Scientist: The target is a BrnT family toxin from the Microgenomates group: MGGLDQFWQKQLVSIMGFDWNEANQTKNYFKHAVSWQEVEEIFANQPLLILPDQQHSKNEIRYYALGRTNQNKQLLIVFTIRQNLIRVISARNQNKKERQTYAKI

The starting antibody Fv is: VH: EVQLQQSGAELVKPGASVKLSCTASGFTFTSYFVHWVKQRPEKGLEWIGRISTGSGDTKYDPKFQDKATITADTSSNTAYLQLSSLTSEDTAVYYCAGRGIFGLLYWGQGTTLTVSS VL: DIQMTQSPASLSASVGETVTITCRASGNIYDNLAWYQQKQGKSPQLLVYNADGLLDGVPSRFSGSGSGTQYSLKINSLQPEDFGSYYCQHSYGDIVTFGGGTKLEIK

Computed backbone of the complex, before any changes:
């Protein structure tokens, strides 16, 4: 599992569940045709690549996840950790560069 | 601290069904993955399947597709494993486990099931 | 689906010895491999994630390594508390697969 150094892995190793609310549970479906169930699937499937999002980590550390759904749909997920839970910020299909990165892991 | 508490030992007759439970505490999750694992005496670990407690979505190892049914009750934070048409081959310890990002992180204490005439 | 072949099935060793347990996957698993320890009468515990990451609290005498289809767990200078069973594990396509296990016993 490349790209995530040991410091960041240690921050995530104890995280298990998701923090959904009404707003973020449906947002990505209407915007990107990605359901919240599909988002959860990428965290259950391998391979899964997680990287820190240096550009957006001012107040909270944000992460990118590259993964796949049960139907082999390849997603990029932006998330943070709140109260020891995965809080999804956005989810969409991978672009060409992201798919190339994901294929190498 | 996350804890998974499993129901007590079961002694059942062949042909019956049993429903084992796994109750999570120490958090307020809206959704997480619970996995079930079988371990026969002096044998290794066999994955049965898993459920998303939020969506109810399940996945099973093909060997258990016709044996096991996994359900969850979000109001009680409890996942269940139902085993049908029990035989002596179902005698085992059954574990539930919570999936972390990198593996099966939190494990219940196990439930011993004995199928005996 | 990916099959995991773990060897040896059993291993006898003395306190202070170094041992190595291996897992072979039937296809490339890209370092998506975990190791679990199970002490007699207890639940399994995650030791190693992502092939070489140690969970907090795991002694540094444990180390994971490997890539592609071959992975290893090395235990340097065995201690009495290290005896028990060890399992490798890979998940792919939402299916979890354990290796057959290695029972590590006192010689």
């Amino acid at each position: 599992m490349g790209g995530l150094d040991q410091f960041w892995q240690k921050q995530l190793v104890s995280i298990m569940g998701f923090d959904w609310n009404e707003a973020n549970q449906t947002k990505n479906y209407f915007k990107h045709a990605v359901s919240w169930q599909e988002v959860e699937e990428i965290f259950a499937n391998q391979p899964l690549l997680i990287l820190p999002d240096q550009q957006h980590s001012k107040n909270e550390i944000r992460y990118y996840a590259l993964g796949r759904t049960n139907q082999n749909k390849q997603l990029l997920i932006v998330f943070t950790i709140r109260q020891n839970l995965i809080r999804v910020i956005s989810a969409r299909n991978q672009n060409k560069k992201e798919r190339q990165t994901y294929a190498k892991i | 601290e996350v804890q998974l508490q499993q129901s007590g030992a079961e002694l059942v007759k062949p042909g019956a069904s049993v429903k084992l439970s796994c109750t999570a505490s120490g958090f307020t999750f809206t959704s997480y993955f619970v996995h079930w694992v079988k371990q026969r005496p002096e044998k290794g670990l066999e994955w049965i399947g898993r459920i998303s407690t939020g969506s109810g979505d399940t996945k099973y190892d093909p060997k258990f597709q016709d044996k096991a049914t996994i359900t969850a009750d979000t109001s009680s934070n409890t996942a269940y494993l139902q085993l049908s048409s029990l035989t002596s081959e179902d005698t085992a310890v059954y574990y539930c486990a919570g999936r972390g990002i990198f593996g099966l992180l939190y494990w219940g204490q196990g439930t011993t099931l004995t199928v005996s005439s | 689906d990916i099959q995991m072949t773990q060897s040896p099935a059993s291993l006898s060793a003395s306190v202070g010895e170094t041992v190595t347990i291996t897992c072979r996957a039937s296809g490339n698993i890209y370092d998506n491999l975990a190791w679990y320890q199970q002490k007699q009468g207890k639940s399994p515990q995650l030791l190693v994630y992502n092939a070489d990451g140690l969970l907090d609290g795991v002694p540094s005498r444990f180390s994971g390594s490997g890539s592609g289809t071959q992975y290893s767990l090395k235990i340097n200078s065995l201690q009495p508390e290290d005896f028990g069973s060890y399992y490798c594990q890979h998940s792919y396509g939402d299916i979890v697969t354990f290796g057959g296990g290695t029972k590590l016993e006192i010689k």

Colleague: Every structure and outcome here is computed, and none is measured.

Scientist: Numbering sequentially along each chain, heavy chain (HC) G100 grazes target I15 and M16. Does HC G100N send predicted binding up, down, or leave it flat?

Colleague: Down, so the starting design remains the incumbent. The asparagine cannot be placed reliably, which leaves the cause uncertain.

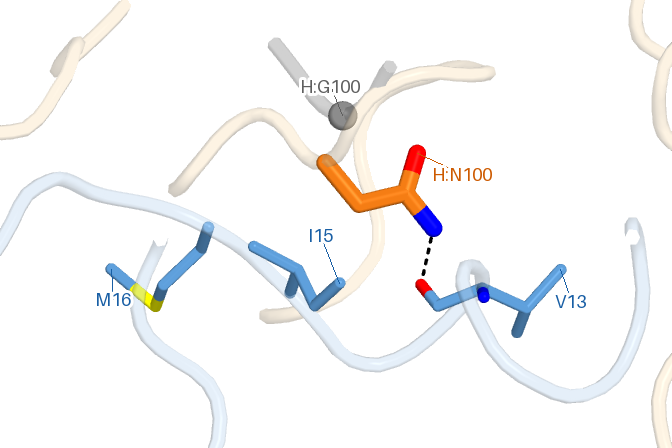
HC G100N near target V13, I15 and M16, with the old side chain gray, the new one orange and target residues blue. Only one of the repeated predictions is pictured each time, with dashes for its possible hydrogen bonds; the text follows the consensus of the predictions, so the two can differ.

Scientist: HC I101 packs against target I15 and I86 and shares a backbone hydrogen bond with I15. Light chain (LC) Y49 touches target Q9 and V13. After HC I101Y with LC Y49F, does predicted binding go down?

Colleague: Yes, sharply. Neither new ring has a dependable position. Tyrosine may be too bulky, but the swaps' effects cannot be separated.

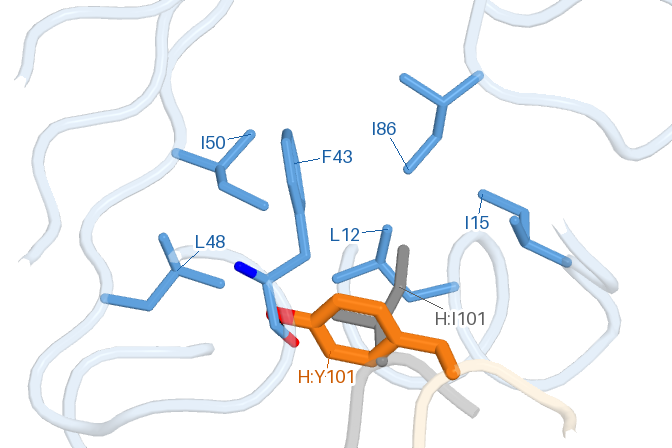
HC I101Y near target L12, I15, F43 and I86.

Scientist: HC T30 hydrogen-bonds to the backbone of target F18. Does HC T30S make the modelled binder less effective?

Colleague: No, more effective, and this variant becomes the incumbent. Residue 30 now bonds to the backbones of target F18 and W20, perhaps outweighing a lost contact between LC Y92 and target R68.

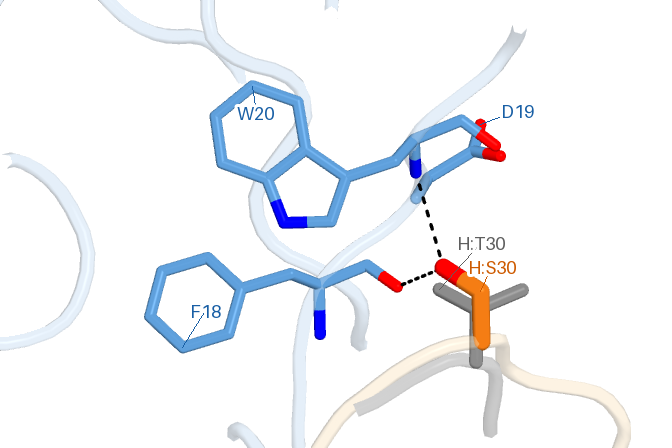
HC T30S near target F18, D19 and W20.

Scientist: HC S31 lies against target F18, pairs with its backbone and hydrogen-bonds to target E40. Is HC S31E expected to bind better or worse than the incumbent?

Colleague: Far worse. The glutamate's placement is uncertain, but a longer, negative side chain would plausibly crowd the site and repel target E40.

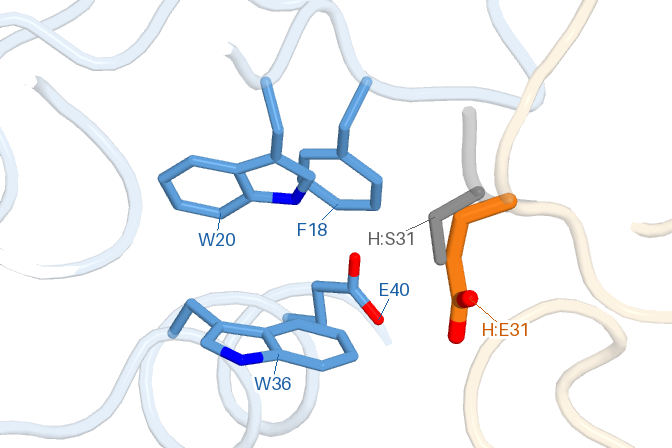
HC S31E near target F18, W20, W36 and E40.

Scientist: LC S91 only brushes target Q46. Is predicted binding preserved, improved, or reduced following LC S91H?

Colleague: Preserved, and the incumbent stays. Histidine just reaches target A44, while LC N32 loses its hydrogen bond to target Q46, suggesting that bond matters little.

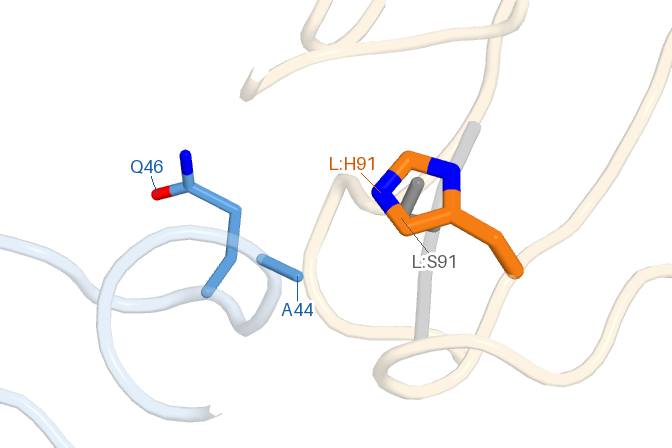
LC S91H near target A44 and Q46.

Scientist: In the incumbent, LC N32 both bonds to and rests against target Q46. With LC N32L, is predicted binding up, down, or flat?

Colleague: Up by a lot, and the swap is kept. Leucine packs against target Q46 and P47, and HC F33 gains contact with target F43. Nonpolar packing probably suits this proline-containing loop better than an amide that must shed water to bond.

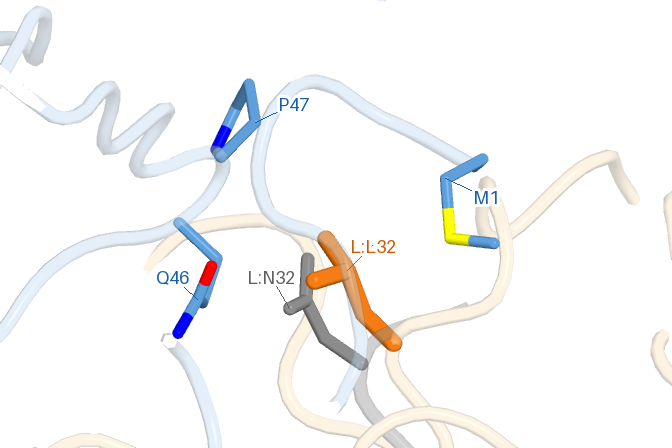
LC N32L near target M1, Q46 and P47.

Scientist: HC G100 still skims target I15 and M16. Does modelled binding fall after HC G100A?

Colleague: Yes, it falls, although alanine meets target S14 and LC N50 reaches target M1. Since asparagine also loses, this loop may need glycine's small size or backbone freedom.

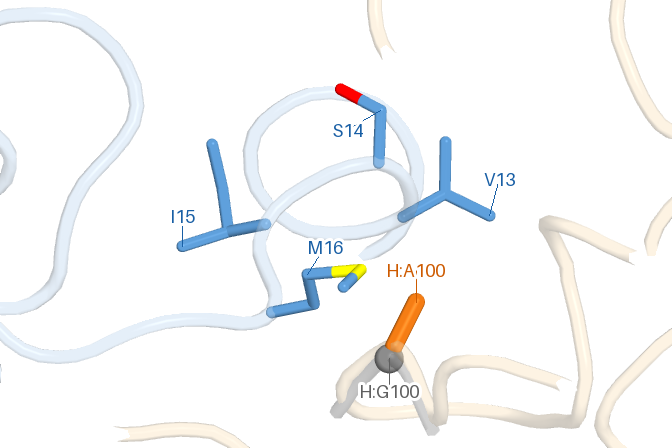
HC G100A near target V13, S14, I15 and M16.

Scientist: LC G53 hardly contacts target Q6. Is LC G53V predicted to make binding less effective?

Colleague: Yes, less effective. Valine lies against target Q6 and K10, but neighbouring LC D52 loses its hydrogen bonds to Q6. The branched side chain may shift the loop.

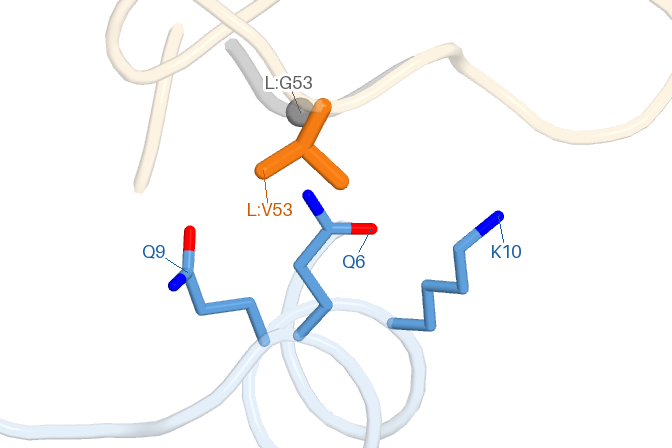
LC G53V near target Q6, Q9 and K10.

Scientist: HC S55 touches target W36 and Q37, and LC Y30 touches target I105. Would HC S55N with LC Y30V bind better or worse?

Colleague: Far worse, by prediction. Both positions keep their partners, though HC S31 stops packing against target F18. The contacts neither explain so large a drop nor single out a swap.

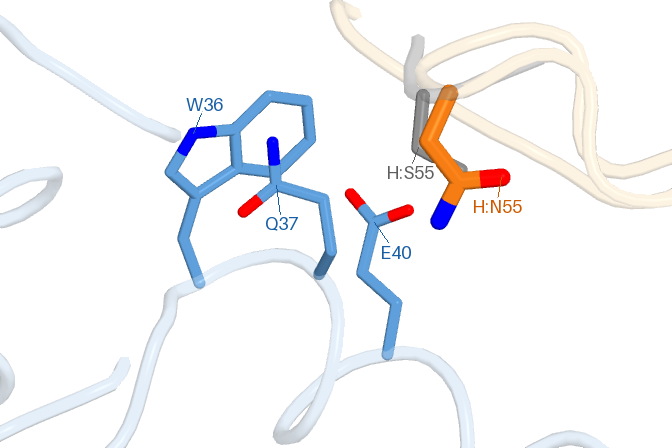
HC S55N near target W36, Q37 and E40.

Scientist: HC S52 hydrogen-bonds to target E40. Is computed binding preserved, improved, or reduced by HC S52I?

Colleague: Improved, giving a new incumbent. Isoleucine sits against target E40 and A44. Covering this helix face apparently outweighs losing the bond and some packing by HC F33, S55 and I101.

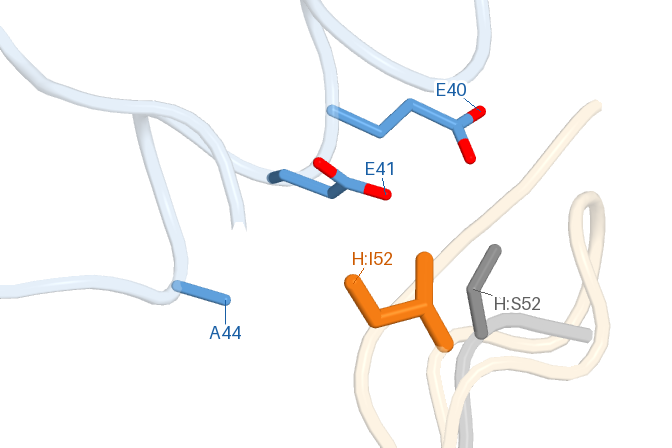
HC S52I near target E40, E41 and A44.

Scientist: HC S30 bonds to the backbones of target F18 and W20, while HC F102 covers target M1, Q9, L12 and V13. With HC S30L and F102E together, is expected binding up, down, or flat?

Colleague: Steeply down. Leucine makes no lasting contact, glutamate retains only target V13, and LC bonds to target Q6 and Q9 vanish, despite some new HC contacts. Lost backbone bonding or charge on a largely nonpolar patch could each be responsible.

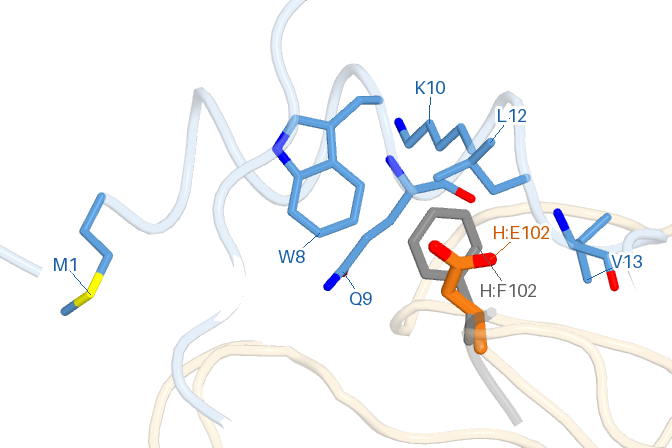
HC F102E near target M1, Q9, L12 and V13.

Scientist: HC I52 rests on target E40 and A44. After HC I52F, does predicted binding drop?

Colleague: Yes, greatly. The ring has no reliable placement. Since isoleucine beats serine, the site seems to welcome nonpolar bulk only of limited size or suitable shape.

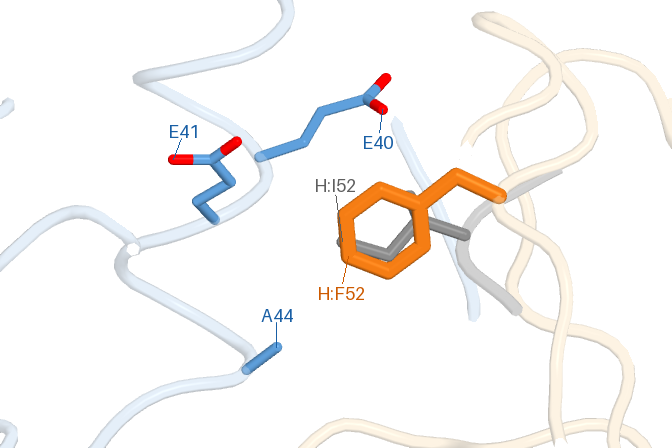
HC I52F near target E40, E41 and A44.

Scientist: HC S30 bonds to target F18 and W20, and HC G54 grazes target W36 and E40. Do HC S30T and G54R together make the modelled binder less effective?

Colleague: No, more effective, and both carry forward. Threonine bonds to the same target backbones, while arginine hydrogen-bonds to target Q25 and lies against W36. HC R99 also gains a bond to the backbone of target A44. Arginine's reach may help, but this variant alone cannot assign credit.

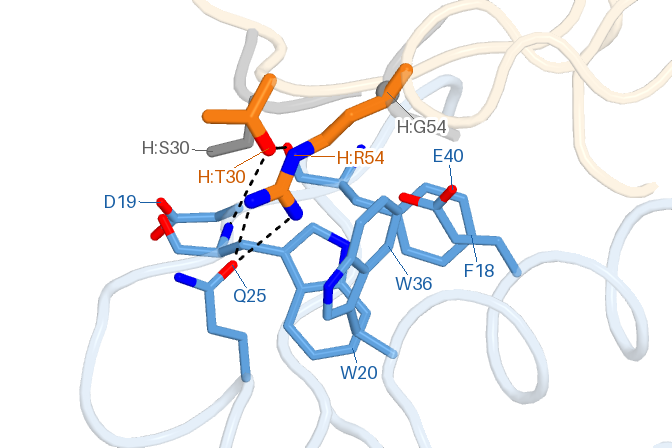
HC S30T and G54R near target F18, W20, Q25 and W36.

Scientist: HC I101 nestles among target L12, I15 and I86. Is HC I101N predicted to bind better or worse than the incumbent?

Colleague: Far worse. Asparagine keeps the backbone bond to target I15 but packs only against L12, and HC T30 and I52 lose contacts. The side chains are similar in size, so this pocket probably needs a nonpolar one.

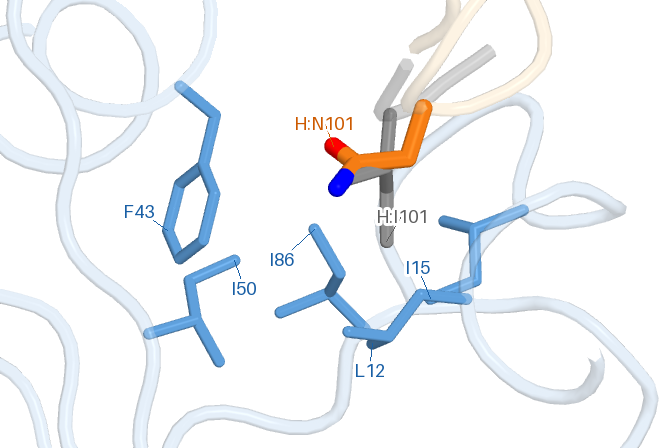
HC I101N near target L12, I15, F43 and I86.

Scientist: HC R54 bonds to target Q25 and leans on W36. Following HC R54K, is modelled binding preserved, improved, or reduced?

Colleague: Preserved, and arginine stays. Lysine packs against target W20 and W36 without the Q25 bond. A long, positive side chain beside tryptophan may matter more than that bond.

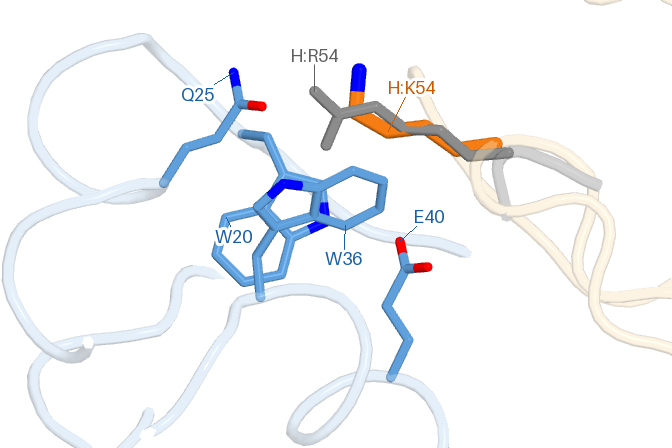
HC R54K near target W20, Q25, W36 and E40.

Scientist: HC T30 bonds to the backbones of target F18 and W20. In this incumbent, does HC T30S leave predicted binding up, down, or flat?

Colleague: Flat, so threonine stays. Serine now only brushes those residues, so those bonds alone cannot explain its earlier gain, which seems to depend on context. This also points to HC G54R as the useful half of the paired swap.

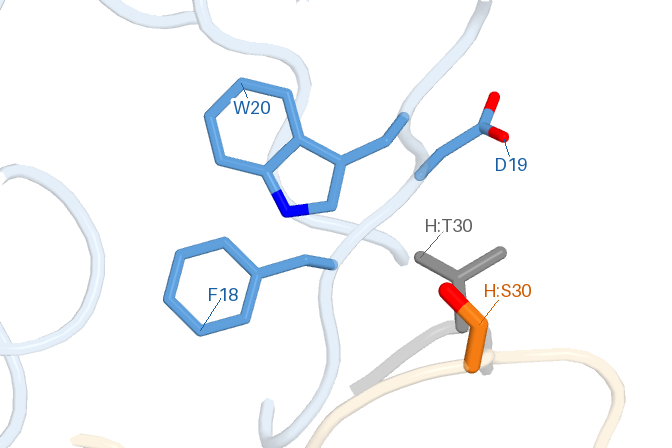
HC T30S near target F18, D19 and W20.

Scientist: HC R99 hydrogen-bonds to the backbones of target F43 and A44. Does computed binding go down after HC R99L?

Colleague: Yes, a long way. Leucine touches target M16 instead, HC Y32 loses its contact there, and HC T30 loses its bonds to target F18. Arginine probably caps the carbonyls at the helix end, which leucine cannot do.

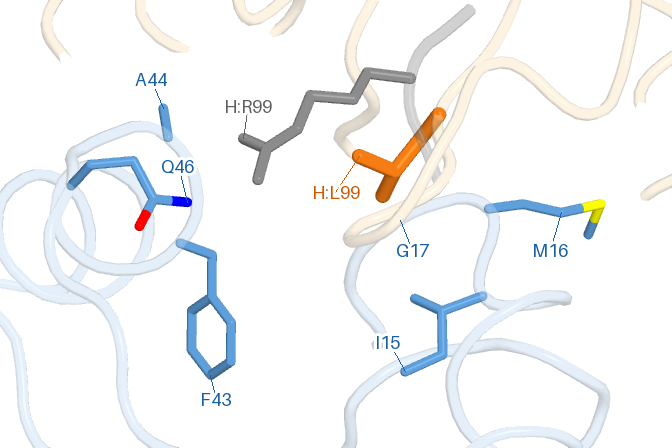
HC R99L near target M16, F43 and A44.

Scientist: LC N50 touches and hydrogen-bonds to target Q9. Is LC N50G expected to make binding less effective?

Colleague: Yes, less effective. Glycine merely skims target M1, and HC I101 loses contact with target I86. Removing the amide that engages target Q9 is a likely cause.

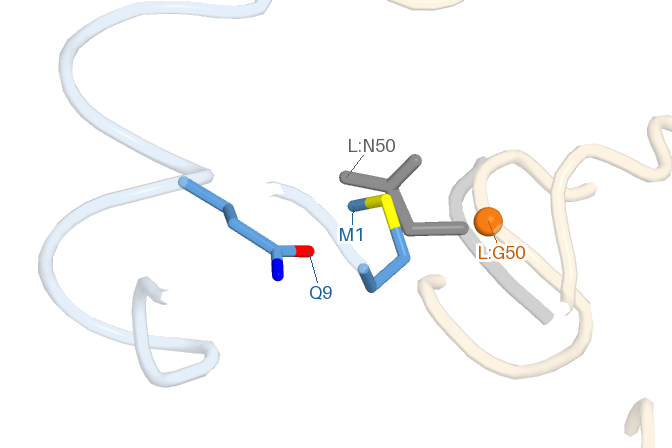
LC N50G near target M1 and Q9.

Scientist: Which design is best overall?

Colleague: The incumbent with HC S52I, HC G54R and LC N32L, and threonine restored at HC 30. Its interface is confidently modelled, and it is predicted to bind far better than the start: VH: EVQLQQSGAELVKPGASVKLSCTASGFTFTSYFVHWVKQRPEKGLEWIGRIITRSGDTKYDPKFQDKATITADTSSNTAYLQLSSLTSEDTAVYYCAGRGIFGLLYWGQGTTLTVSS VL: DIQMTQSPASLSASVGETVTITCRASGNIYDLLAWYQQKQGKSPQLLVYNADGLLDGVPSRFSGSGSGTQYSLKINSLQPEDFGSYYCQHSYGDIVTFGGGTKLEIK

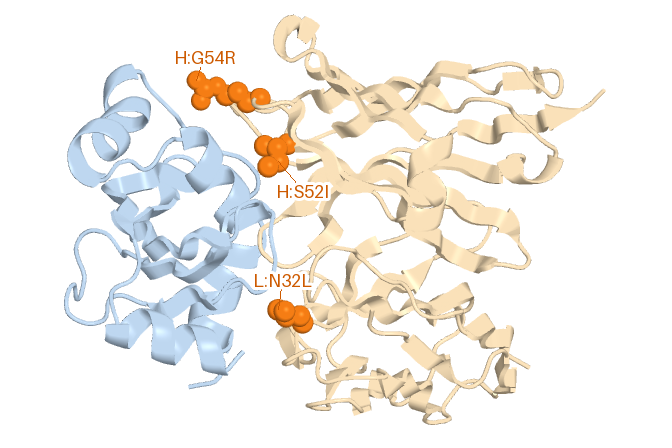
The final complex, with the target pale blue, the binder pale orange and side chains that differ from the start as orange spheres.

Scientist: What does this target want from a binder?

Colleague: The predictions favor medium-sized aliphatic side chains at HC 101 against target L12, I15 and I86, at HC 52 against target E40 and A44, and at LC 32 against target Q46 and P47. Around these they favor hydrogen bonds from HC S31 to target F18 and E40, HC R99 to the target F43 and A44 backbone, and LC N50 to target Q9. HC 54 suits arginine or lysine beside target W36, and HC 30 suits serine or threonine. HC F102 may matter too, though no variant isolates it.

They disfavor replacing the glycines at HC 100 and LC 53, an aromatic ring at HC 52, a polar side chain at HC 101, and an acid at HC 31 beside target E40.